# Side-chain replacements in a minibinder against an Agromyces transcriptional regulator

The target was a winged helix-turn-helix transcriptional regulator from Agromyces.

Target sequence: MRLLMVLSHRGPSSVGDLAAAVGVDQPRASRLVQAAVDAGYVRREVDPNDARRSILVITDAGRTALSAVLDHRRASIERALSDFSADDRAAFARLLTRFAEAWGRTHG

Starting binder sequence: DAFFELFIDIMFILLYLGEQVKKEGKEEKFQEVVESWRKVAAKAEKAGRKIGMEPEVEKLDREFQELEQ

The predicted pose of the binder on its target:
Amino acid sequence: MRLLMVLSHRGPSSVGDLAAAVGVDQPRASRLVQAAVDAGYVRREVDPNDARRSILVITDAGRTALSAVLDHRRASIERALSDFSADDRAAFARLLTRFAEAWGRTHG
Amino acid sequence: DAFFELFIDIMFILLYLGEQVKKEGKEEKFQEVVESWRKVAAKAEKAGRKIGMEPEVEKLDREFQELEQ
């Protein structure tokens, strides 16, 4: 998911750039890229600015797969919240925001 | 970085909660969600910039703006 998100939003990227963005070493990034290529979600292209280099591009199938994953995740959250009362919804929003603010202070 | 997905999940939650509170006509509660959204979205945008994911935050922010109308 994270690899496809990066390509979807950044556009074409090298394996090294993806490794850094995903937070894994290059051998692991290369394996993730190959799996995505094998699944049809990513293709390799020659860098139009440097023919000796290759870049990775998300395919239409990759965009569709990413959308499906994000939709499923969002729907799961909504199902978990569906039986909250109005009072619980308001309270949860306040507590969740307090958590997010504390988390942000710790991590920057 | 490792926590960008957490902020995105929190934004999904706040968007849903805001939708429900607005449907119920509870304007004061909705404004609390609006304030919450702004704080979380700022954190998500900062985290997303480190990994090139700021457009995902912008997409969700546009959804929330539509909800505010």

All structures and binding outcomes described here were computed, and none was measured.

## Step 1: D1H/I10V

With D1H/I10V, the binder was predicted to grip the target about as well as the reference (the best design so far, initially the starting sequence). Binder D1 had only grazed target R2, whereas histidine lay against it and formed a backbone hydrogen bond. Valine retained the contact of isoleucine with target L96. Elsewhere, binder E5 gained contact with target M1, while binder F3 and P55 lost their packing on target W103 and H9.

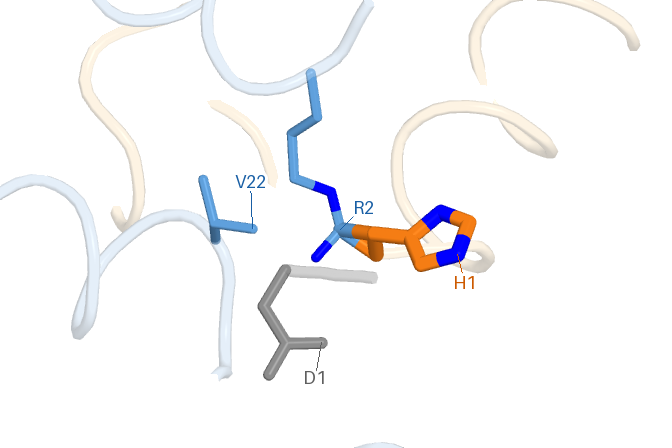
D1H near target R2 and V22, with the old binder overlaid on the new pose (old side chain gray, new side chain orange, target residues blue). These views use one predicted model apiece and draw its polar contacts as dashes; only those that persist from model to model count as bonds in the text.

## Step 2: E56D

After E56D, the computed affinity was essentially the same. The shorter acid in binder helix 3 stayed against target H9 and added a hydrogen bond to it, without evident benefit.

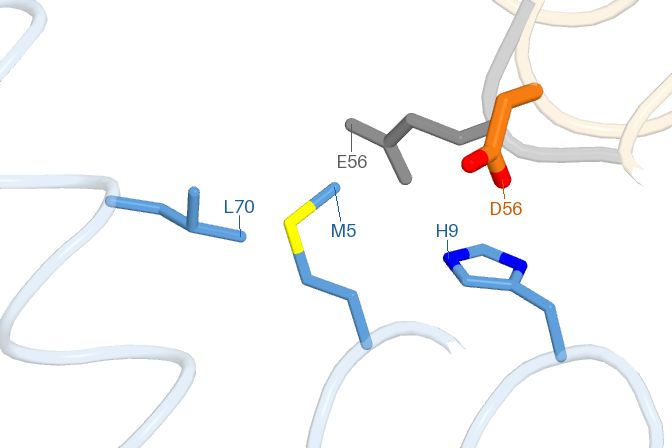
E56D with target M5, H9 and L70.

## Step 3: A2Q

A2Q in the binder was expected to leave affinity intact. The alanine, at the start of helix 1, had no stable partner, and glutamine only brushed target R2, suggesting a peripheral position.

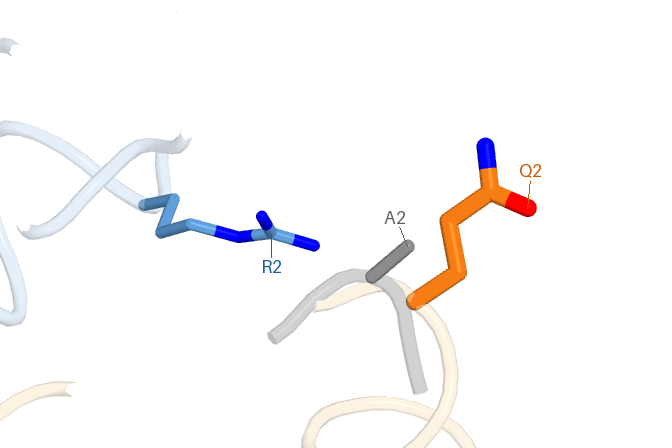
A2Q beside target R2.

## Step 4: E32Q

Under E32Q, the modelled affinity hardly moved. The glutamate in binder helix 2 had formed a salt bridge with target R94, which the neutral amide scarcely contacted. The charge therefore appeared dispensable when size and polarity were retained.

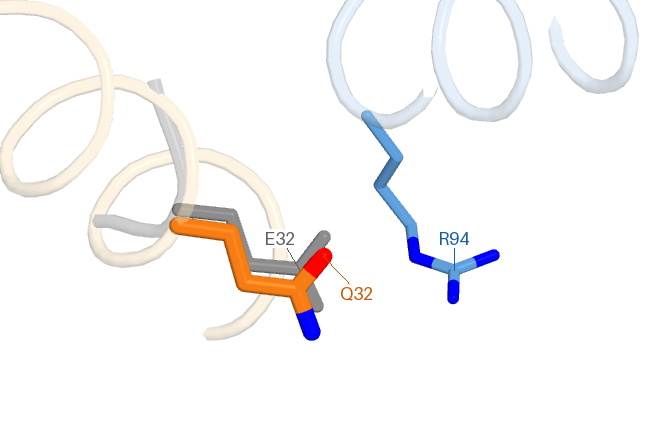
E32Q beside target R94.

## Step 5: K39H/K50E

In this binder, K39H/K50E did not appreciably alter predicted binding. Within helix 2, H39 gave up the lysine's salt bridge to target E101 but rested against both E101 and T97. Binder residue 50 exchanged a glancing contact with target H107 for one with R10.

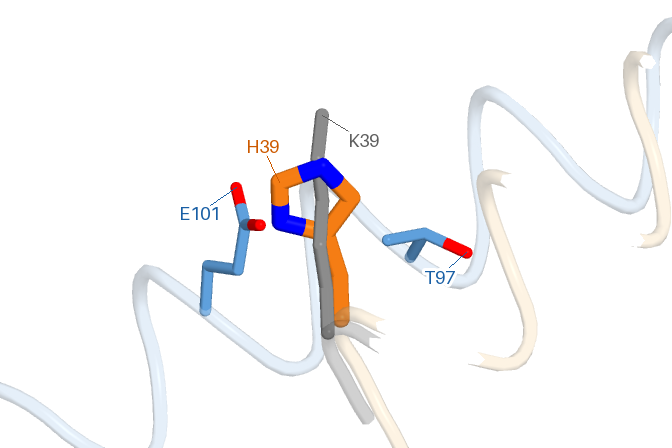
K39H with target T97 and E101.

## Step 6: P55S

Relative to the reference, P55S seemed to leave modelled complex formation unaffected. In binder helix 3, the packing of proline against target H9 gave way to a hydrogen bond from serine, possibly an even trade. Binder K43 also gained contact with target E101.

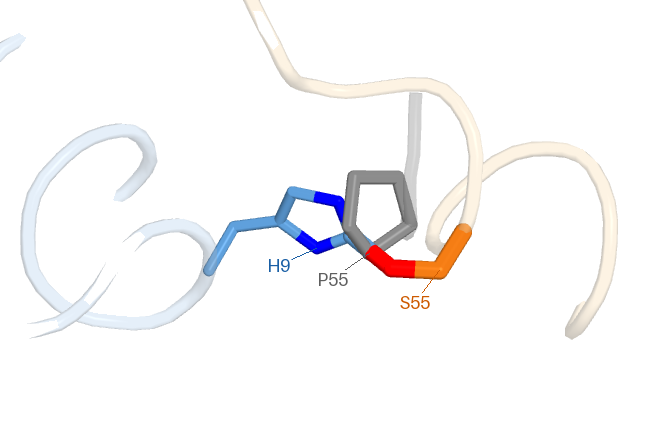
P55S beside target H9.

## Step 7: E63D

With E63D, the predicted hold on the target was about the same. Aspartate, one methylene shorter, lost the salt bridge from binder helix 3 to target R74 and found no lasting substitute. That bridge apparently contributed little in this design.

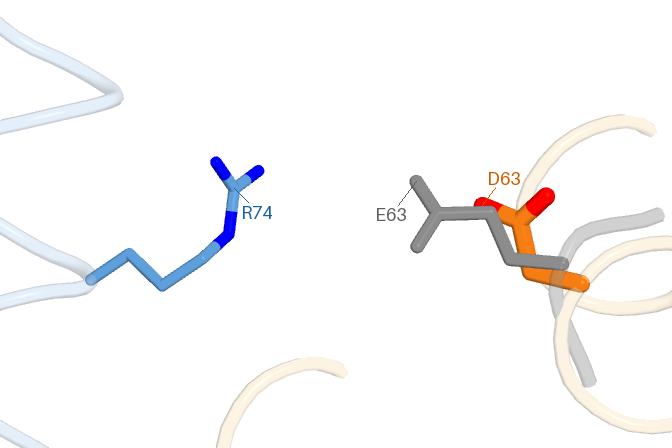
E63D near target R74.

## Step 8: L14P

After L14P, the computed affinity was lower. The leucine in binder helix 1 had rested on target A93, and the variant could not be placed reliably on the target. Proline lacks the amide hydrogen needed for helical hydrogen bonding, so it may have distorted the helix that carried much of the interface.

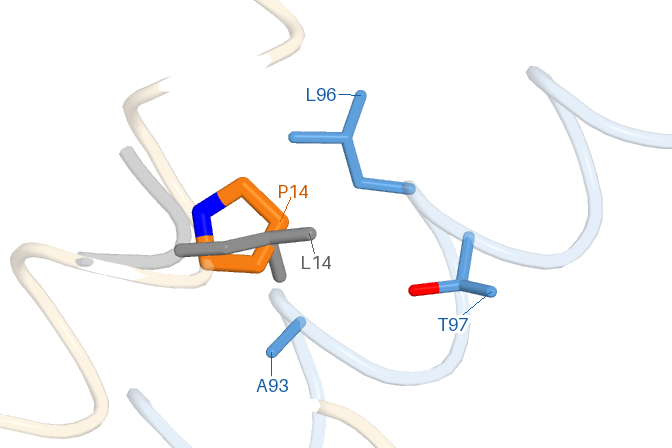
L14P with target A93, L96 and T97.

## Step 9: E5M

E5M in the binder was expected to preserve affinity. The helix 1 glutamate had formed salt bridges with target R2 and R73, whereas methionine packed against target M5 and R73. Nonpolar contact may have compensated for the lost charge pairs.

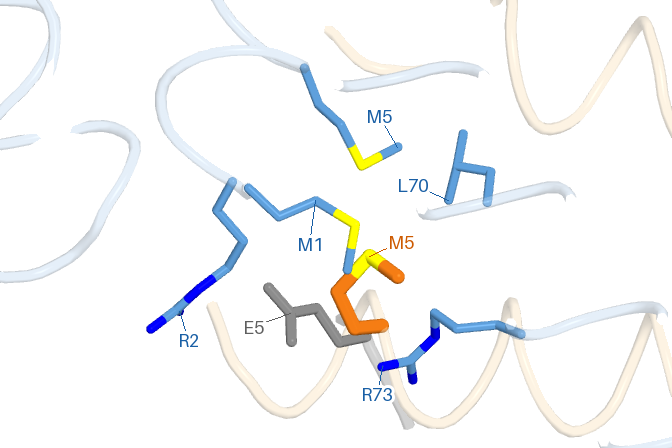
E5M with target M1, R2, M5, L70 and R73.

## Step 10: E24I

Under E24I, the predicted affinity moved downward. Binder E24, at the end of helix 1, had paired with target R89, and isoleucine could supply no such charge. Loss of the salt bridge was a plausible cause, although the variant gave no dependable bound structure to inspect.

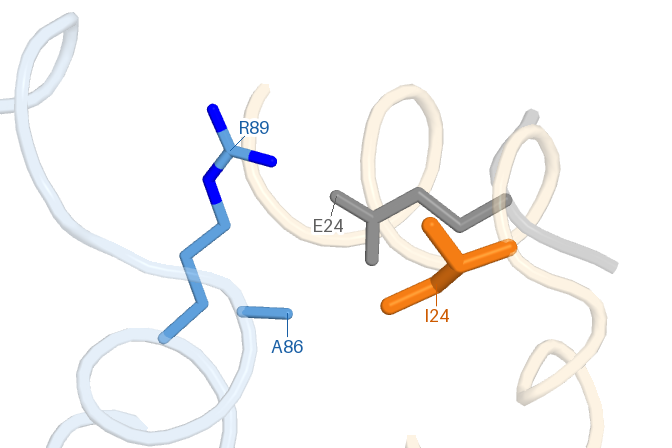
E24I overlaid on the earlier design's pose, with target A86 and R89.

## Step 11: D1Y/E24W

In this binder, D1Y/E24W reduced predicted binding, and the starting sequence remained the reference. Binder D1 had made only marginal contact with target R2, while tryptophan again removed the acid that paired with target R89. The bound arrangement was uncertain. The result agreed with step 10, but an effect of the tyrosine could not be excluded.

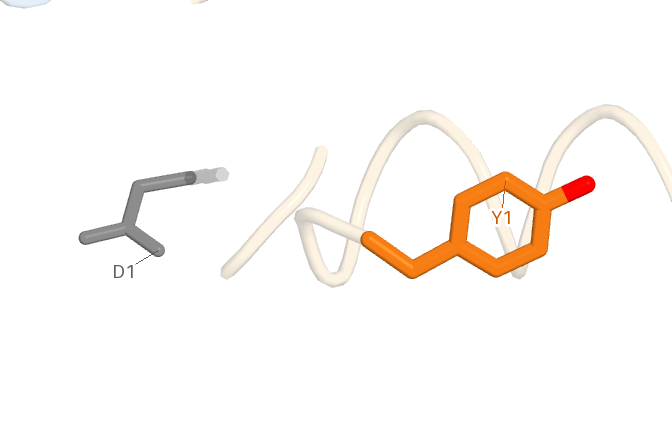
D1Y overlaid on the earlier design's pose, with no target residue close enough to be drawn.

## Step 12: F3V

Relative to the reference, F3V appeared to make little difference to computed complex formation. Valine, early in binder helix 1, met target W103 and H107 as phenylalanine had, and binder K43 gained contact with target E101. An aromatic ring did not seem essential here.

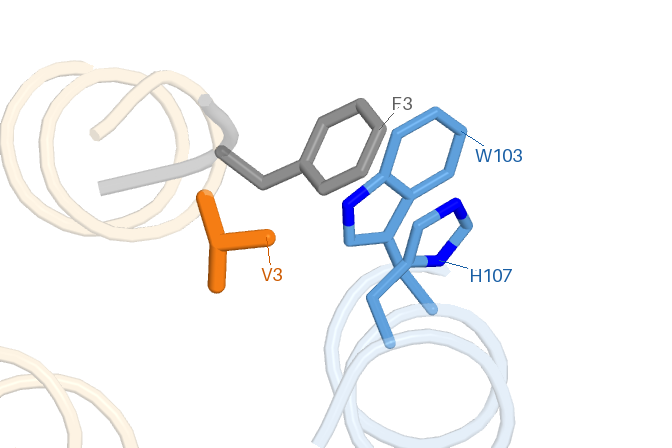
F3V with target W103 and H107.

## Step 13: F12E

With F12E, the binder was predicted to grip the target far better, and this variant became the reference. The phenylalanine in helix 1 had lain against target R74 and I77, whereas glutamate formed a salt bridge with R74. An acid probably suited this basic patch, which included target R73, much better than a hydrophobic ring did.

Binder F3 also gained a backbone hydrogen bond to target W103, and binder L17 reached target F92. Binder K59 now sat close to target R74, a potentially repulsive pairing.

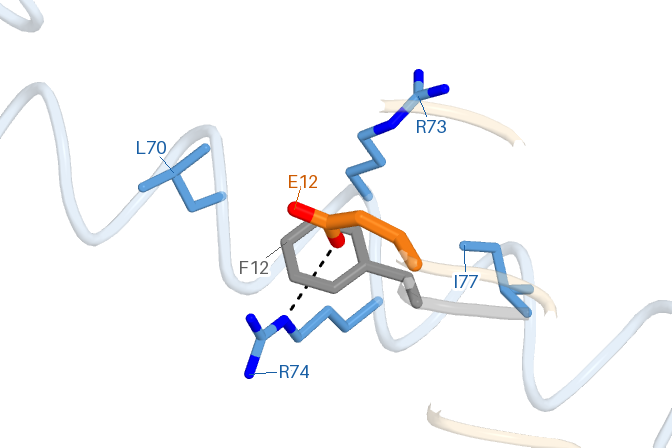
F12E with target L70, R73, R74 and I77.

## Step 14: D1S

After D1S, the modelled affinity was higher, and the replacement was carried forward with F12E. Aspartate had merely skimmed target R2, whereas the N-terminal serine formed backbone-to-backbone hydrogen bonds with target A21 and V22. The small, uncharged side chain may have let the main chain settle there, an arrangement not seen with the larger histidine in step 1.

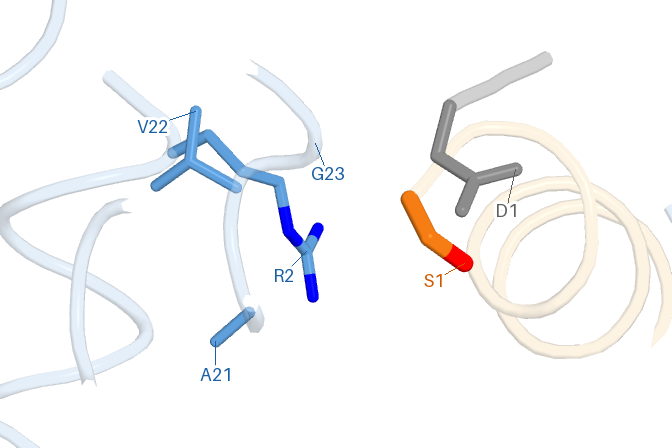
D1S with target R2, A21, V22 and G23.

## Step 15: E12G/K50Y

E12G/K50Y in the binder was expected to lower affinity sharply and was not retained. Glycine abolished the salt bridge to target R74, and tyrosine lost the faint contact of K50 with target H107. Binder F3 lost its hydrogen bond to target W103, while binder F7 and V40 lost their packing on target W103 and A100. The missing acid and the poor helix propensity of glycine were likely causes, although the two replacements were not separated.

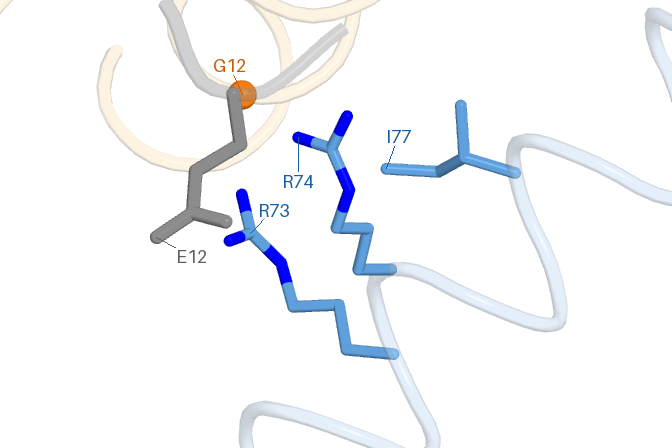
E12G with target R73, R74 and I77.

## Step 16: E32Y

Under E32Y, the computed affinity fell steeply, and the reference was kept. Binder E32 had contacted target A90 and paired with R94, but no reliable complex emerged for the variant. Because glutamine had been tolerated in the starting design, the bulk of the ring was a likelier explanation than charge loss alone.

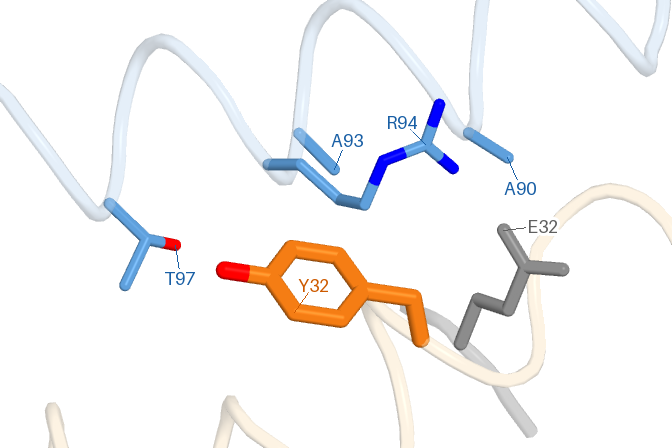
E32Y overlaid on the earlier design's pose, with target A90, A93, R94 and T97.

## Step 17: F3Y/K59E

In this binder, F3Y/K59E boosted predicted binding, and both replacements entered the reference. Tyrosine kept the backbone hydrogen bond to target W103 and the packing on W103, G104 and H107, losing only G108. In binder helix 3, E59 stayed against target H9, added a hydrogen bond to it and removed the positive charge near target R74. The contacts pointed to the charge reversal as a possible cause, but neither replacement was tested alone.

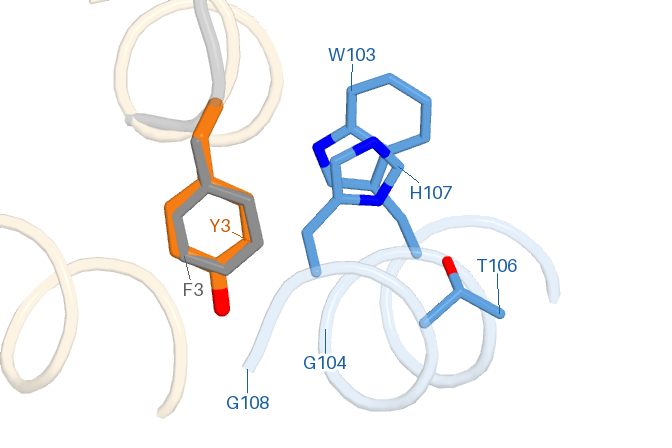
F3Y with target W103, G104, T106, H107 and G108.

## Step 18: Y3L/S36M

Relative to the reference, Y3L/S36M seemed to strongly disfavor modelled complex formation and was not retained. Leucine kept only the packing on target W103. In binder helix 2, serine had touched target A93 and hydrogen-bonded to T97, whereas methionine lay against A93, R94 and T97 without that bond. Binder L17, V21 and K29 lost their packing on target F92, R89 and D87, respectively. The longer side chain may have wedged the surfaces apart, although either replacement could have contributed.

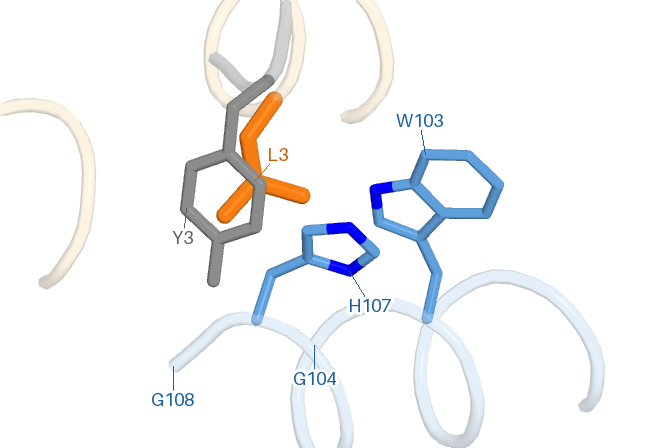
Y3L with target W103, G104, H107 and G108.

## Final design and target preferences

The highest-ranked variant carried D1S/F3Y/F12E/K59E. It was predicted to bind far better than the starting design, with a confidently modelled interface.

Final binder sequence: SAYFELFIDIMEILLYLGEQVKKEGKEEKFQEVVESWRKVAAKAEKAGRKIGMEPEVEELDREFQELEQ

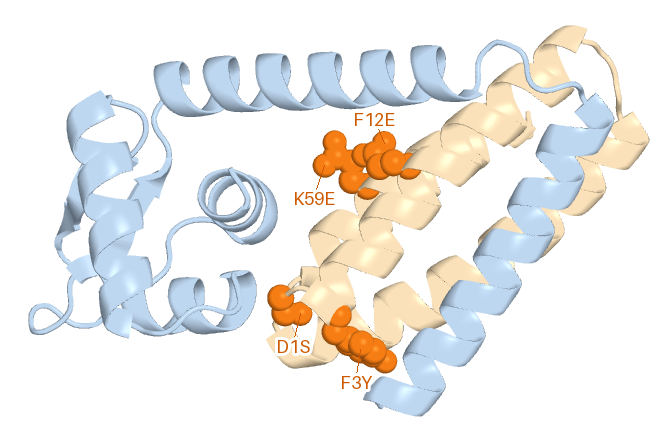
The final complex, with the target in pale blue, the binder in pale orange and side chains that differ from the start as orange spheres.

Binder helix 1 carried the hydrophobic center of the modelled interface, where L6, F7, I10, I13, L14, Y16 and L17 covered a target surface that included I77, L81, F92, A93, L96, F99 and W103. Around this center, the predictions favored acids at binder positions 12 and 24, facing target R74 and R89, and a small serine at position 1. They also favored the combination of binder Y3 against target W103 and binder E59 beside target H9. Polar residues of modest size appeared to suit binder positions 32 and 36, while salt bridges from positions 5, 32, 39 and 63 could each be lost from the starting design with little predicted cost.

The predictions disfavored proline within binder helix 1, hydrophobic residues at positions 12 and 24, and a bulky ring at position 32. On the evidence of paired replacements only, they also argued against glycine at position 12 and against leucine at position 3 combined with methionine at position 36.